Designing an antibody Fv against rat alpha-1B-glycoprotein

The target is an Ig-like V-type domain of rat alpha-1B-glycoprotein. The binding site lies across several strands and their adjoining loops, and mixes exposed hydrophobic side chains with polar and charged ones.

Target sequence: GPAPKPRLEALWKGKVPLGHEAIFQCHGHVPRVSMELVREGFKTPFWMASTTSTSAFLKLSFVGPQHTGNYSCRYTALSPFTFESGISDPVEVVVEGS

Starting antibody Fv: VH: EVQLVESGAEVKKPGASVKVSCKASGYTFTDNGITWVRQAPGQGLEWMGWINPENGETNYAQRLQGRVTMTTDTSTSTAYMELRSLRSDDTAVYYCARDIPRRGGRYTNAQDPWGQGTLVTVSS VL: DIQMTQSPSSLSASVGDRVTITCRASQSITGLLNWYQQKPGKAPKLLISAADTLQSGVPSRFSGSGSGTDFTLTISSLQPDDFATYYCQQTFNPSGTFGQGTKLEIK

The prefixes H: and L: mark the binder's heavy and light chains, each numbered sequentially, and unprefixed residues belong to the target. At the start, CDR-H2 lies along the stretch from Phe42 to Trp47, CDR-H3 reaches Glu36 and Met48, and the light chain covers Arg32, Leu78 and Ser50 to Thr52. Each variant is made from, and compared with, the best design so far, called the working design. All structures and outcomes here are model predictions, and none has been checked by experiment.

What do H:Asp31→Glu, L:Ser28→Tyr and L:Thr30→Ala do together? They are predicted to be severely damaging, and the variant cannot be placed reliably on the target. In CDR-H1, H:Asp31 forms a salt bridge with Lys43, while in CDR-L1, L:Thr30 rests against Arg32 and Leu78 and L:Ser28 grazes Thr52. A longer acid, a bulky ring or lost packing could each be responsible.

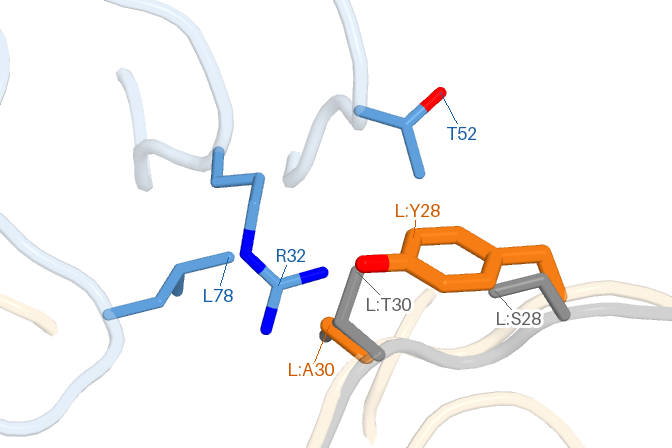
L:Thr30→Ala and L:Ser28→Tyr laid onto the earlier design's pose near Arg32, Thr52 and Leu78, with old side chains gray, new ones orange and target residues blue. The close-ups each come from a single predicted structure, whose polar contacts are dashed; a bond that most other predictions lack is treated as absent in the text.

How does the pair L:Gly31→Asp and L:Gly96→Thr fare? It is predicted to strengthen binding, and this variant becomes the working design. Neither glycine has a lasting target contact. The new aspartate in CDR-L1 hydrogen-bonds to Ser79, the threonine in CDR-L3 stays clear of the target, and H:Arg102 gains packing against Thr76. The hydrogen bond may help, but replacing glycines can also stiffen loops, so the credit belongs to the pair.

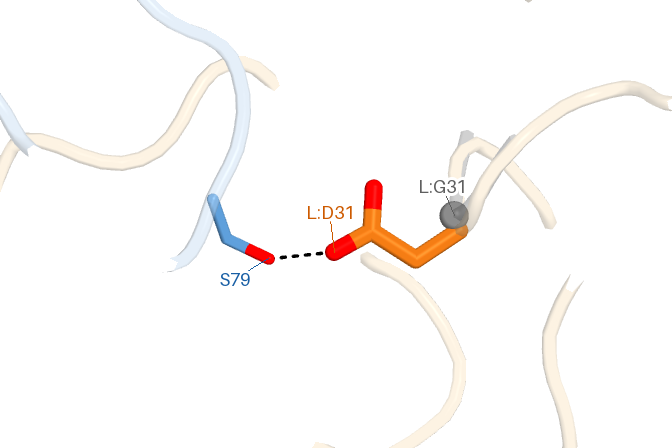
L:Gly31→Asp beside Ser79.

What follows from H:Glu57→Tyr, H:Tyr107→Trp and L:Phe92→Asp? Binding is predicted to weaken drastically, with no dependable model of the complex. H:Glu57 normally lies against Phe46 and hydrogen-bonds to His67, H:Tyr107 touches Ser34, Met48 and Leu78, and L:Phe92 covers Ser50 to Thr52. Enlarging two side chains while trading a ring for a charge disturbs separate patches, so no single cause can be assigned.

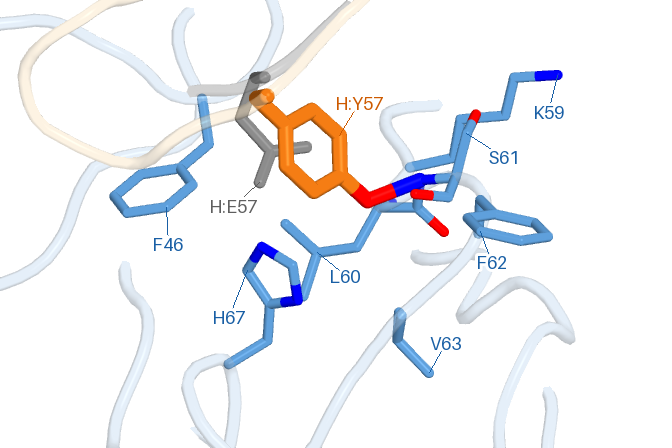
H:Glu57→Tyr with Phe46, Leu60, Ser61 and His67 among the surrounding target residues.

What is the effect of H:Thr58→Pro in CDR-H2? This mutation is predicted to be highly damaging. The threonine only brushes Trp47 and Ser61, and proline makes no stable contact. Although H:Glu57 gains packing against His67, H:Asn55 loses its hydrogen bond to the Pro45 backbone and H:Arg102 its packing against Thr76. Proline restricts the backbone and lacks an amide hydrogen, so it probably distorts the loop that positions its neighbors.

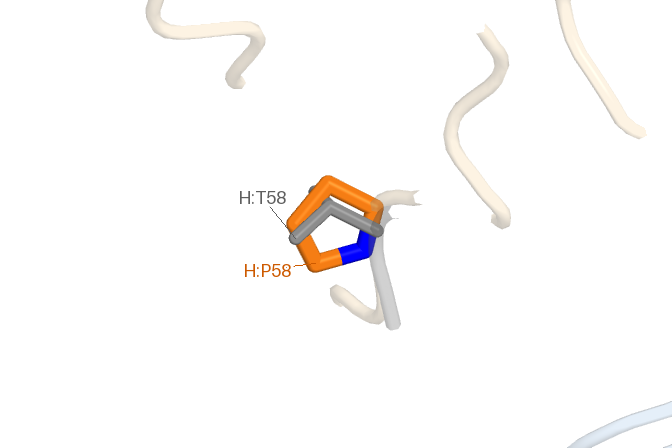
H:Thr58→Pro, with no target residue close enough to be drawn.

How does the design respond to H:Glu54→Tyr, also in CDR-H2? A large weakening of binding is predicted, and no credible binding arrangement emerges. The glutamate lies against Phe42 and Lys43, and hydrogen-bonds to the backbone of Lys43 and Thr44 and to the Thr44 side chain. A carboxylate suits such a cluster of donors, whereas a bulky phenol probably cannot fit there or accept the same bonds.

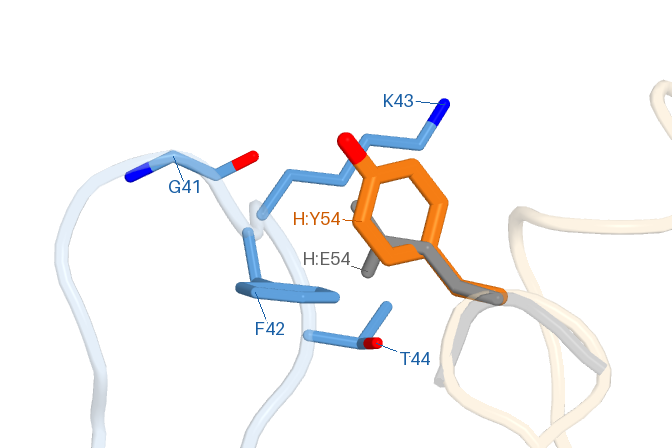
H:Glu54→Tyr laid onto the earlier design's pose beside Gly41, Phe42, Lys43 and Thr44.

What happens with H:Asn55→Phe, H:Arg102→Gln and L:Ser28→His? The combination is predicted to be very damaging. The phenylalanine keeps the asparagine's contact with Phe42 and Phe46 and adds Gln66 and His67, while the histidine settles against Thr52. However, the bond to the Pro45 backbone goes, as does the one from H:Asn52 to Thr44. In CDR-H3, glutamine gives up the arginine's salt bridge to Glu36 and its contacts with Thr76. The polar losses plausibly outweigh the added packing.

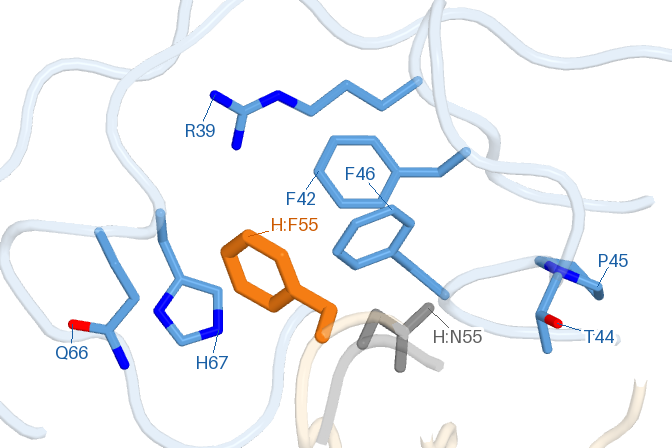
H:Asn55→Phe among target residues including Phe42, Pro45, Phe46, Gln66 and His67.

What does H:Thr58→Ser do? It is predicted to be tolerated, with essentially no change, and the working design stays as it is. Serine still skims Ser61 and loses only the faint touch on Trp47. Set beside the proline result, this suggests that the backbone matters more here than threonine's methyl group.

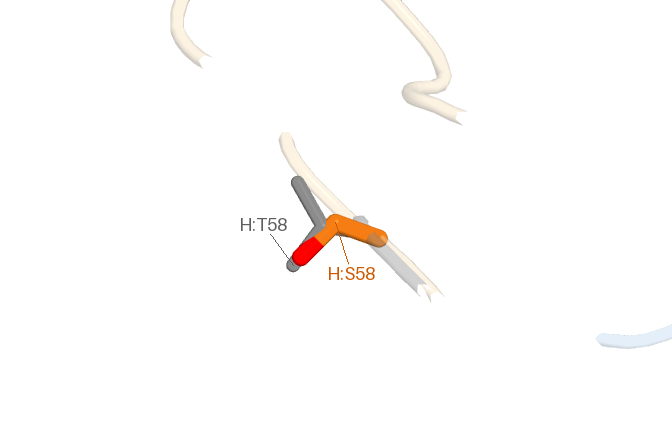
H:Thr58→Ser, with no target residue near enough to appear.

How does L:Thr30→Trp turn out? It is predicted to weaken binding severely, leaving the Fv without a trustworthy position on the target. Threonine sits against Arg32 and Leu78, and the likely explanation is that this spot has too little room for an indole ring.

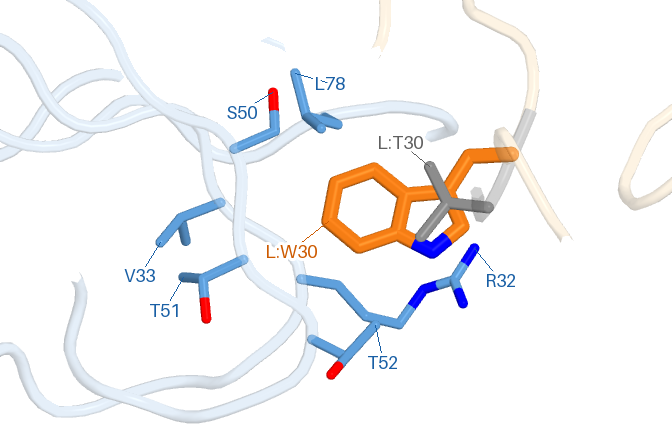
L:Thr30→Trp with Arg32, Thr52, Leu78 and neighboring target residues.

And L:Thr30→Ile? This mutation is predicted to be advantageous, and it is carried forward. Isoleucine keeps the contacts with Arg32 and Leu78 and also reaches Thr52, while H:Arg102 gains a salt bridge to Glu84. Branched like threonine but slightly longer and nonpolar, it seems to fill the space without the crowding expected of tryptophan.

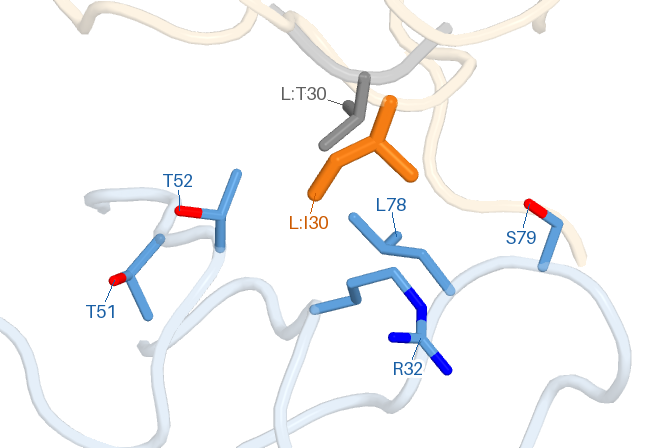
L:Thr30→Ile with Arg32, Thr51, Thr52, Leu78 and Ser79.

What comes of H:Asn55→Ala? Alanine is predicted to be tolerated, performing about as well as asparagine, and is not adopted. It still touches Phe42 and Phe46 but cannot hydrogen-bond to the Pro45 backbone. That bond therefore appears dispensable, and its loss alone is unlikely to explain the earlier proline and phenylalanine variants.

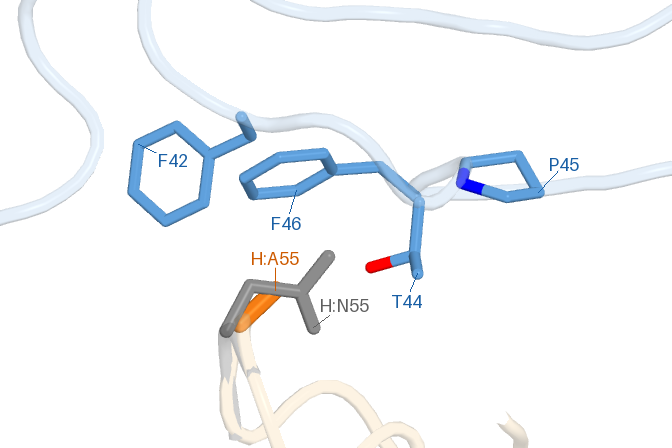
H:Asn55→Ala near Phe42, Thr44, Pro45 and Phe46.

What do H:Glu54→Val and H:Glu57→Tyr do as a pair? They are predicted to weaken binding greatly. Valine keeps only the contact with Phe42, giving up the glutamate's hydrogen bonds, and tyrosine leaves Phe46 and His67 for Trp47 and Ser61. H:Asp31 gains contacts with Lys43 and Thr44, but H:Asn52 and H:Asn55 each lose a hydrogen bond. The polar network of CDR-H2 seems to unravel, though the two mutations cannot be judged separately.

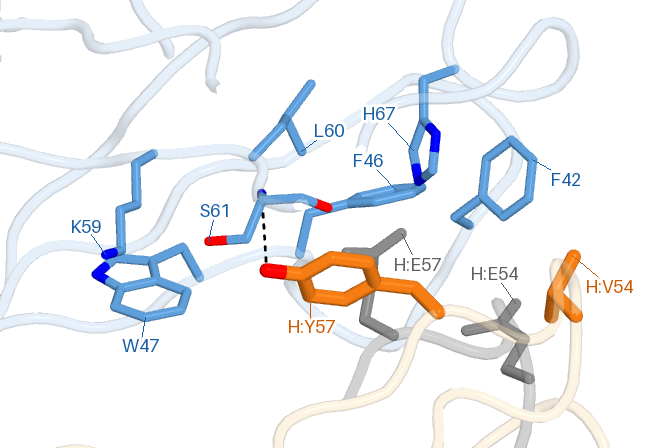
H:Glu57→Tyr and H:Glu54→Val with target residues including Phe42, Phe46, Trp47, Ser61 and His67.

What is the result of L:Phe92→Asn in CDR-L3? It is predicted to be damaging. The phenyl ring spreads over Ser50, Thr51 and Thr52, whereas asparagine makes only glancing contact with Ser50. Despite its hydroxyl groups, this patch apparently prefers a broad nonpolar face to a small polar side chain.

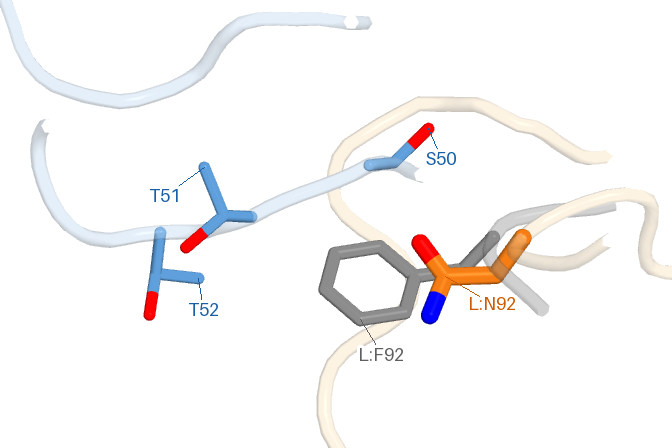
L:Phe92→Asn beside Ser50, Thr51 and Thr52.

What about L:Leu32→Ser with L:Phe92→Asp? Binding is predicted to weaken sharply. Serine abandons the leucine's contact with Leu78 and just grazes Ser50, and aspartate exchanges the ring's packing for a hydrogen bond to the Ser50 backbone. The Fv shifts, giving CDR-H3 some new contacts but separating H:Asn59 from Trp47 and H:Arg102 from Glu84. The two hydrophobic side chains probably help hold the light chain in place.

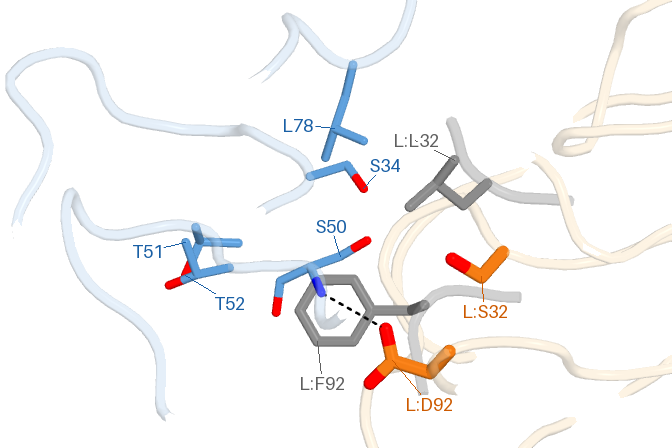
L:Phe92→Asp and L:Leu32→Ser with Ser34, Ser50, Thr51, Thr52 and Leu78.

How do H:Glu57→Gln, H:Asp99→Asn and L:Asn93→Asp fare? Together they are predicted to strengthen binding, and all three enter the working design. Glutamine keeps the contacts with Phe46 and His67, adds Leu60, and hydrogen-bonds to both the backbone and side chain of Ser61. Nearby, the H:Thr58 backbone bonds to Ser61 and H:Trp50 meets Trp47, while H:Arg106 takes over from H:Tyr107 at Leu78. An amide can donate as well as accept hydrogen bonds, which may explain the gain. The other two positions, in CDR-H3 and CDR-L3, have no persistent target contact before or after, but could contribute indirectly.

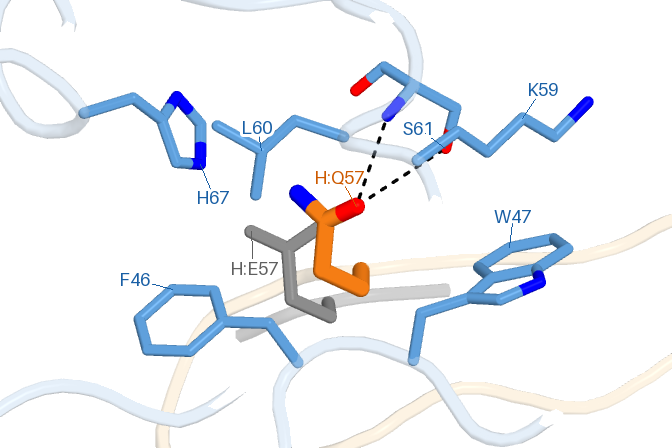
H:Glu57→Gln with Phe46, Trp47, Lys59, Leu60, Ser61 and His67.

What happens with H:Asp31→Leu, H:Glu54→Asn and H:Asn55→Leu? This set is predicted to be severely damaging, and the modelled complex is too uncertain to interpret. It removes both acids beside Lys43, the salt-bridge partner and the carboxylate that grips the backbone, and puts a larger side chain by Phe42 and Phe46. The lost charges are a reasonable suspect, though none of these mutations is isolated.

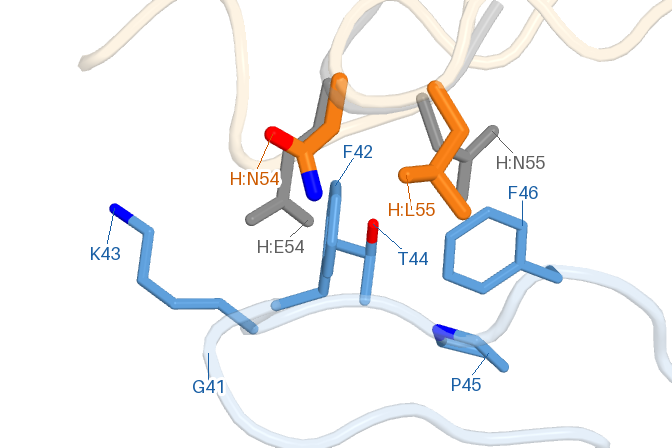
H:Asn55→Leu and H:Glu54→Asn laid onto the earlier design's pose along Gly41 to Phe46.

What is the effect of H:Glu54→Asp, H:Gly105→Arg and L:Ile30→Leu? The variant is predicted to weaken binding. Aspartate keeps the hydrogen bonds to Lys43 and Thr44 but no longer reaches Phe42, and leucine keeps Arg32 and Thr52 but loses Leu78. Arginine turns the glycine's faint CDR-H3 contact with Thr82 into packing and a hydrogen bond, yet H:Arg106 leaves Leu78 and H:Tyr107 leaves Glu36 and Pro45. The lost packing may cost more than the new bonds return.

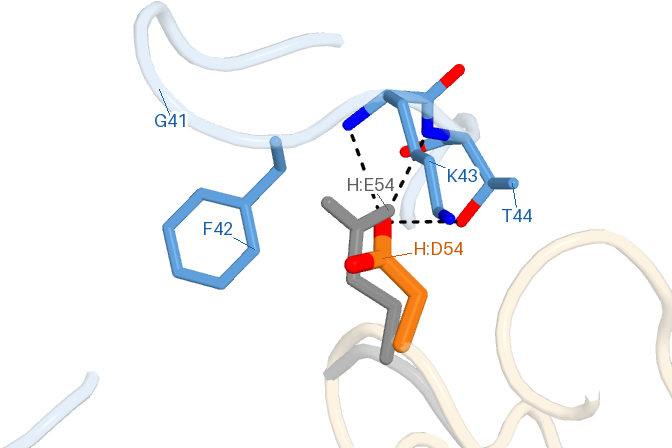
H:Glu54→Asp beside Gly41, Phe42, Lys43 and Thr44.

How does the design take H:Asp31→Gly, H:Arg102→Asp and L:Ile30→Val? These mutations are predicted to be damaging. Glycine forfeits the salt bridge to Lys43, and the shorter valine falls short of Thr52. Aspartate removes the arginine's unfavorable closeness to Arg74, but also its salt bridges to Glu36 and Glu84, and finds no partner of its own. H:Tyr107 again loses Glu36 and Pro45. Any of these losses could contribute.

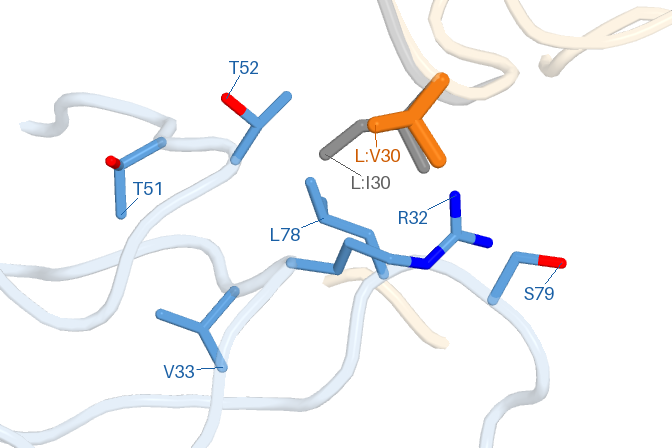
L:Ile30→Val with Arg32, Thr52, Leu78 and nearby target residues.

What does H:Asn55→Glu do? It is predicted to weaken binding. Glutamate stays against Phe42 and Phe46 and trades the Pro45 bond for hydrogen bonds to His67. Around it, H:Trp50 loses Trp47, H:Asn52 loses its hydrogen bond to Thr44, and H:Glu54 loses packing against Lys43. Since alanine is tolerated, the likely problem is that a longer, charged side chain unsettles its neighbors.

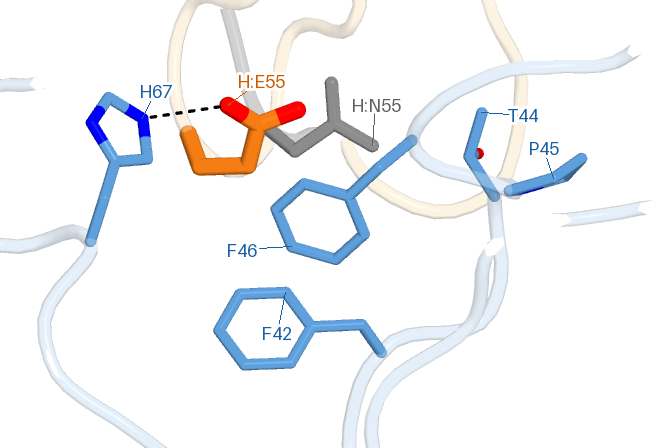
H:Asn55→Glu with Phe42, Thr44, Pro45, Phe46 and His67.

The best design overall carries H:Glu57→Gln, H:Asp99→Asn, L:Thr30→Ile, L:Gly31→Asp, L:Asn93→Asp and L:Gly96→Thr. It is predicted to bind far more strongly than the starting Fv, and its interface is modelled with confidence.

Final sequence: VH: EVQLVESGAEVKKPGASVKVSCKASGYTFTDNGITWVRQAPGQGLEWMGWINPENGQTNYAQRLQGRVTMTTDTSTSTAYMELRSLRSDDTAVYYCARNIPRRGGRYTNAQDPWGQGTLVTVSS VL: DIQMTQSPSSLSASVGDRVTITCRASQSIIDLLNWYQQKPGKAPKLLISAADTLQSGVPSRFSGSGSGTDFTLTISSLQPDDFATYYCQQTFDPSTTFGQGTKLEIK

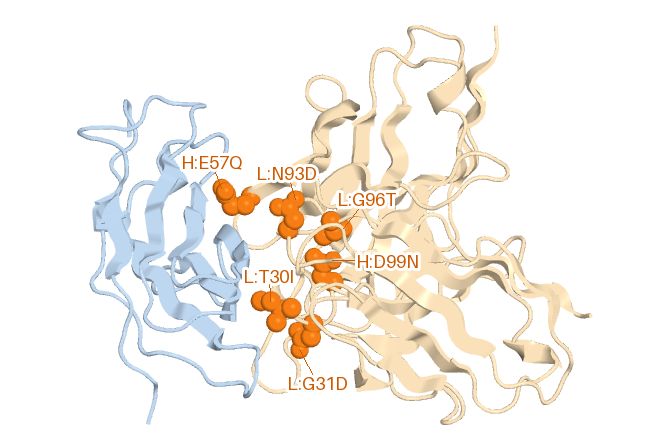
The whole final complex, with the target pale blue, the binder pale orange and side chains that differ from the start as orange spheres.

On the heavy chain, the predictions favor a polar CDR-H2 fitted closely to the target. H:Glu54 supplies a carboxylate for Lys43 and Thr44, supported by H:Asn52, while H:Trp50 and H:Asn59 lie against Trp47. An amide at H:57 suits Ser61 and His67, and a small, uncharged residue suits H:55. They also favor matched charges, with H:Asp31 facing Lys43 and H:Arg102 facing Glu36 and Glu84, although the evidence for these charges and for H:Gln57 comes from combined mutations.

On the light chain, the predictions favor well-sized hydrophobic side chains: isoleucine at L:30 among Arg32, Thr52 and Leu78, leucine at L:32 against Leu78, and phenylalanine at L:92 over Ser50 to Thr52. They disfavor bulky rings at H:54 and L:30, proline at H:58, glutamate at H:55 and small polar residues at L:92. Across the site, they favor added contacts that leave the neighboring interactions intact.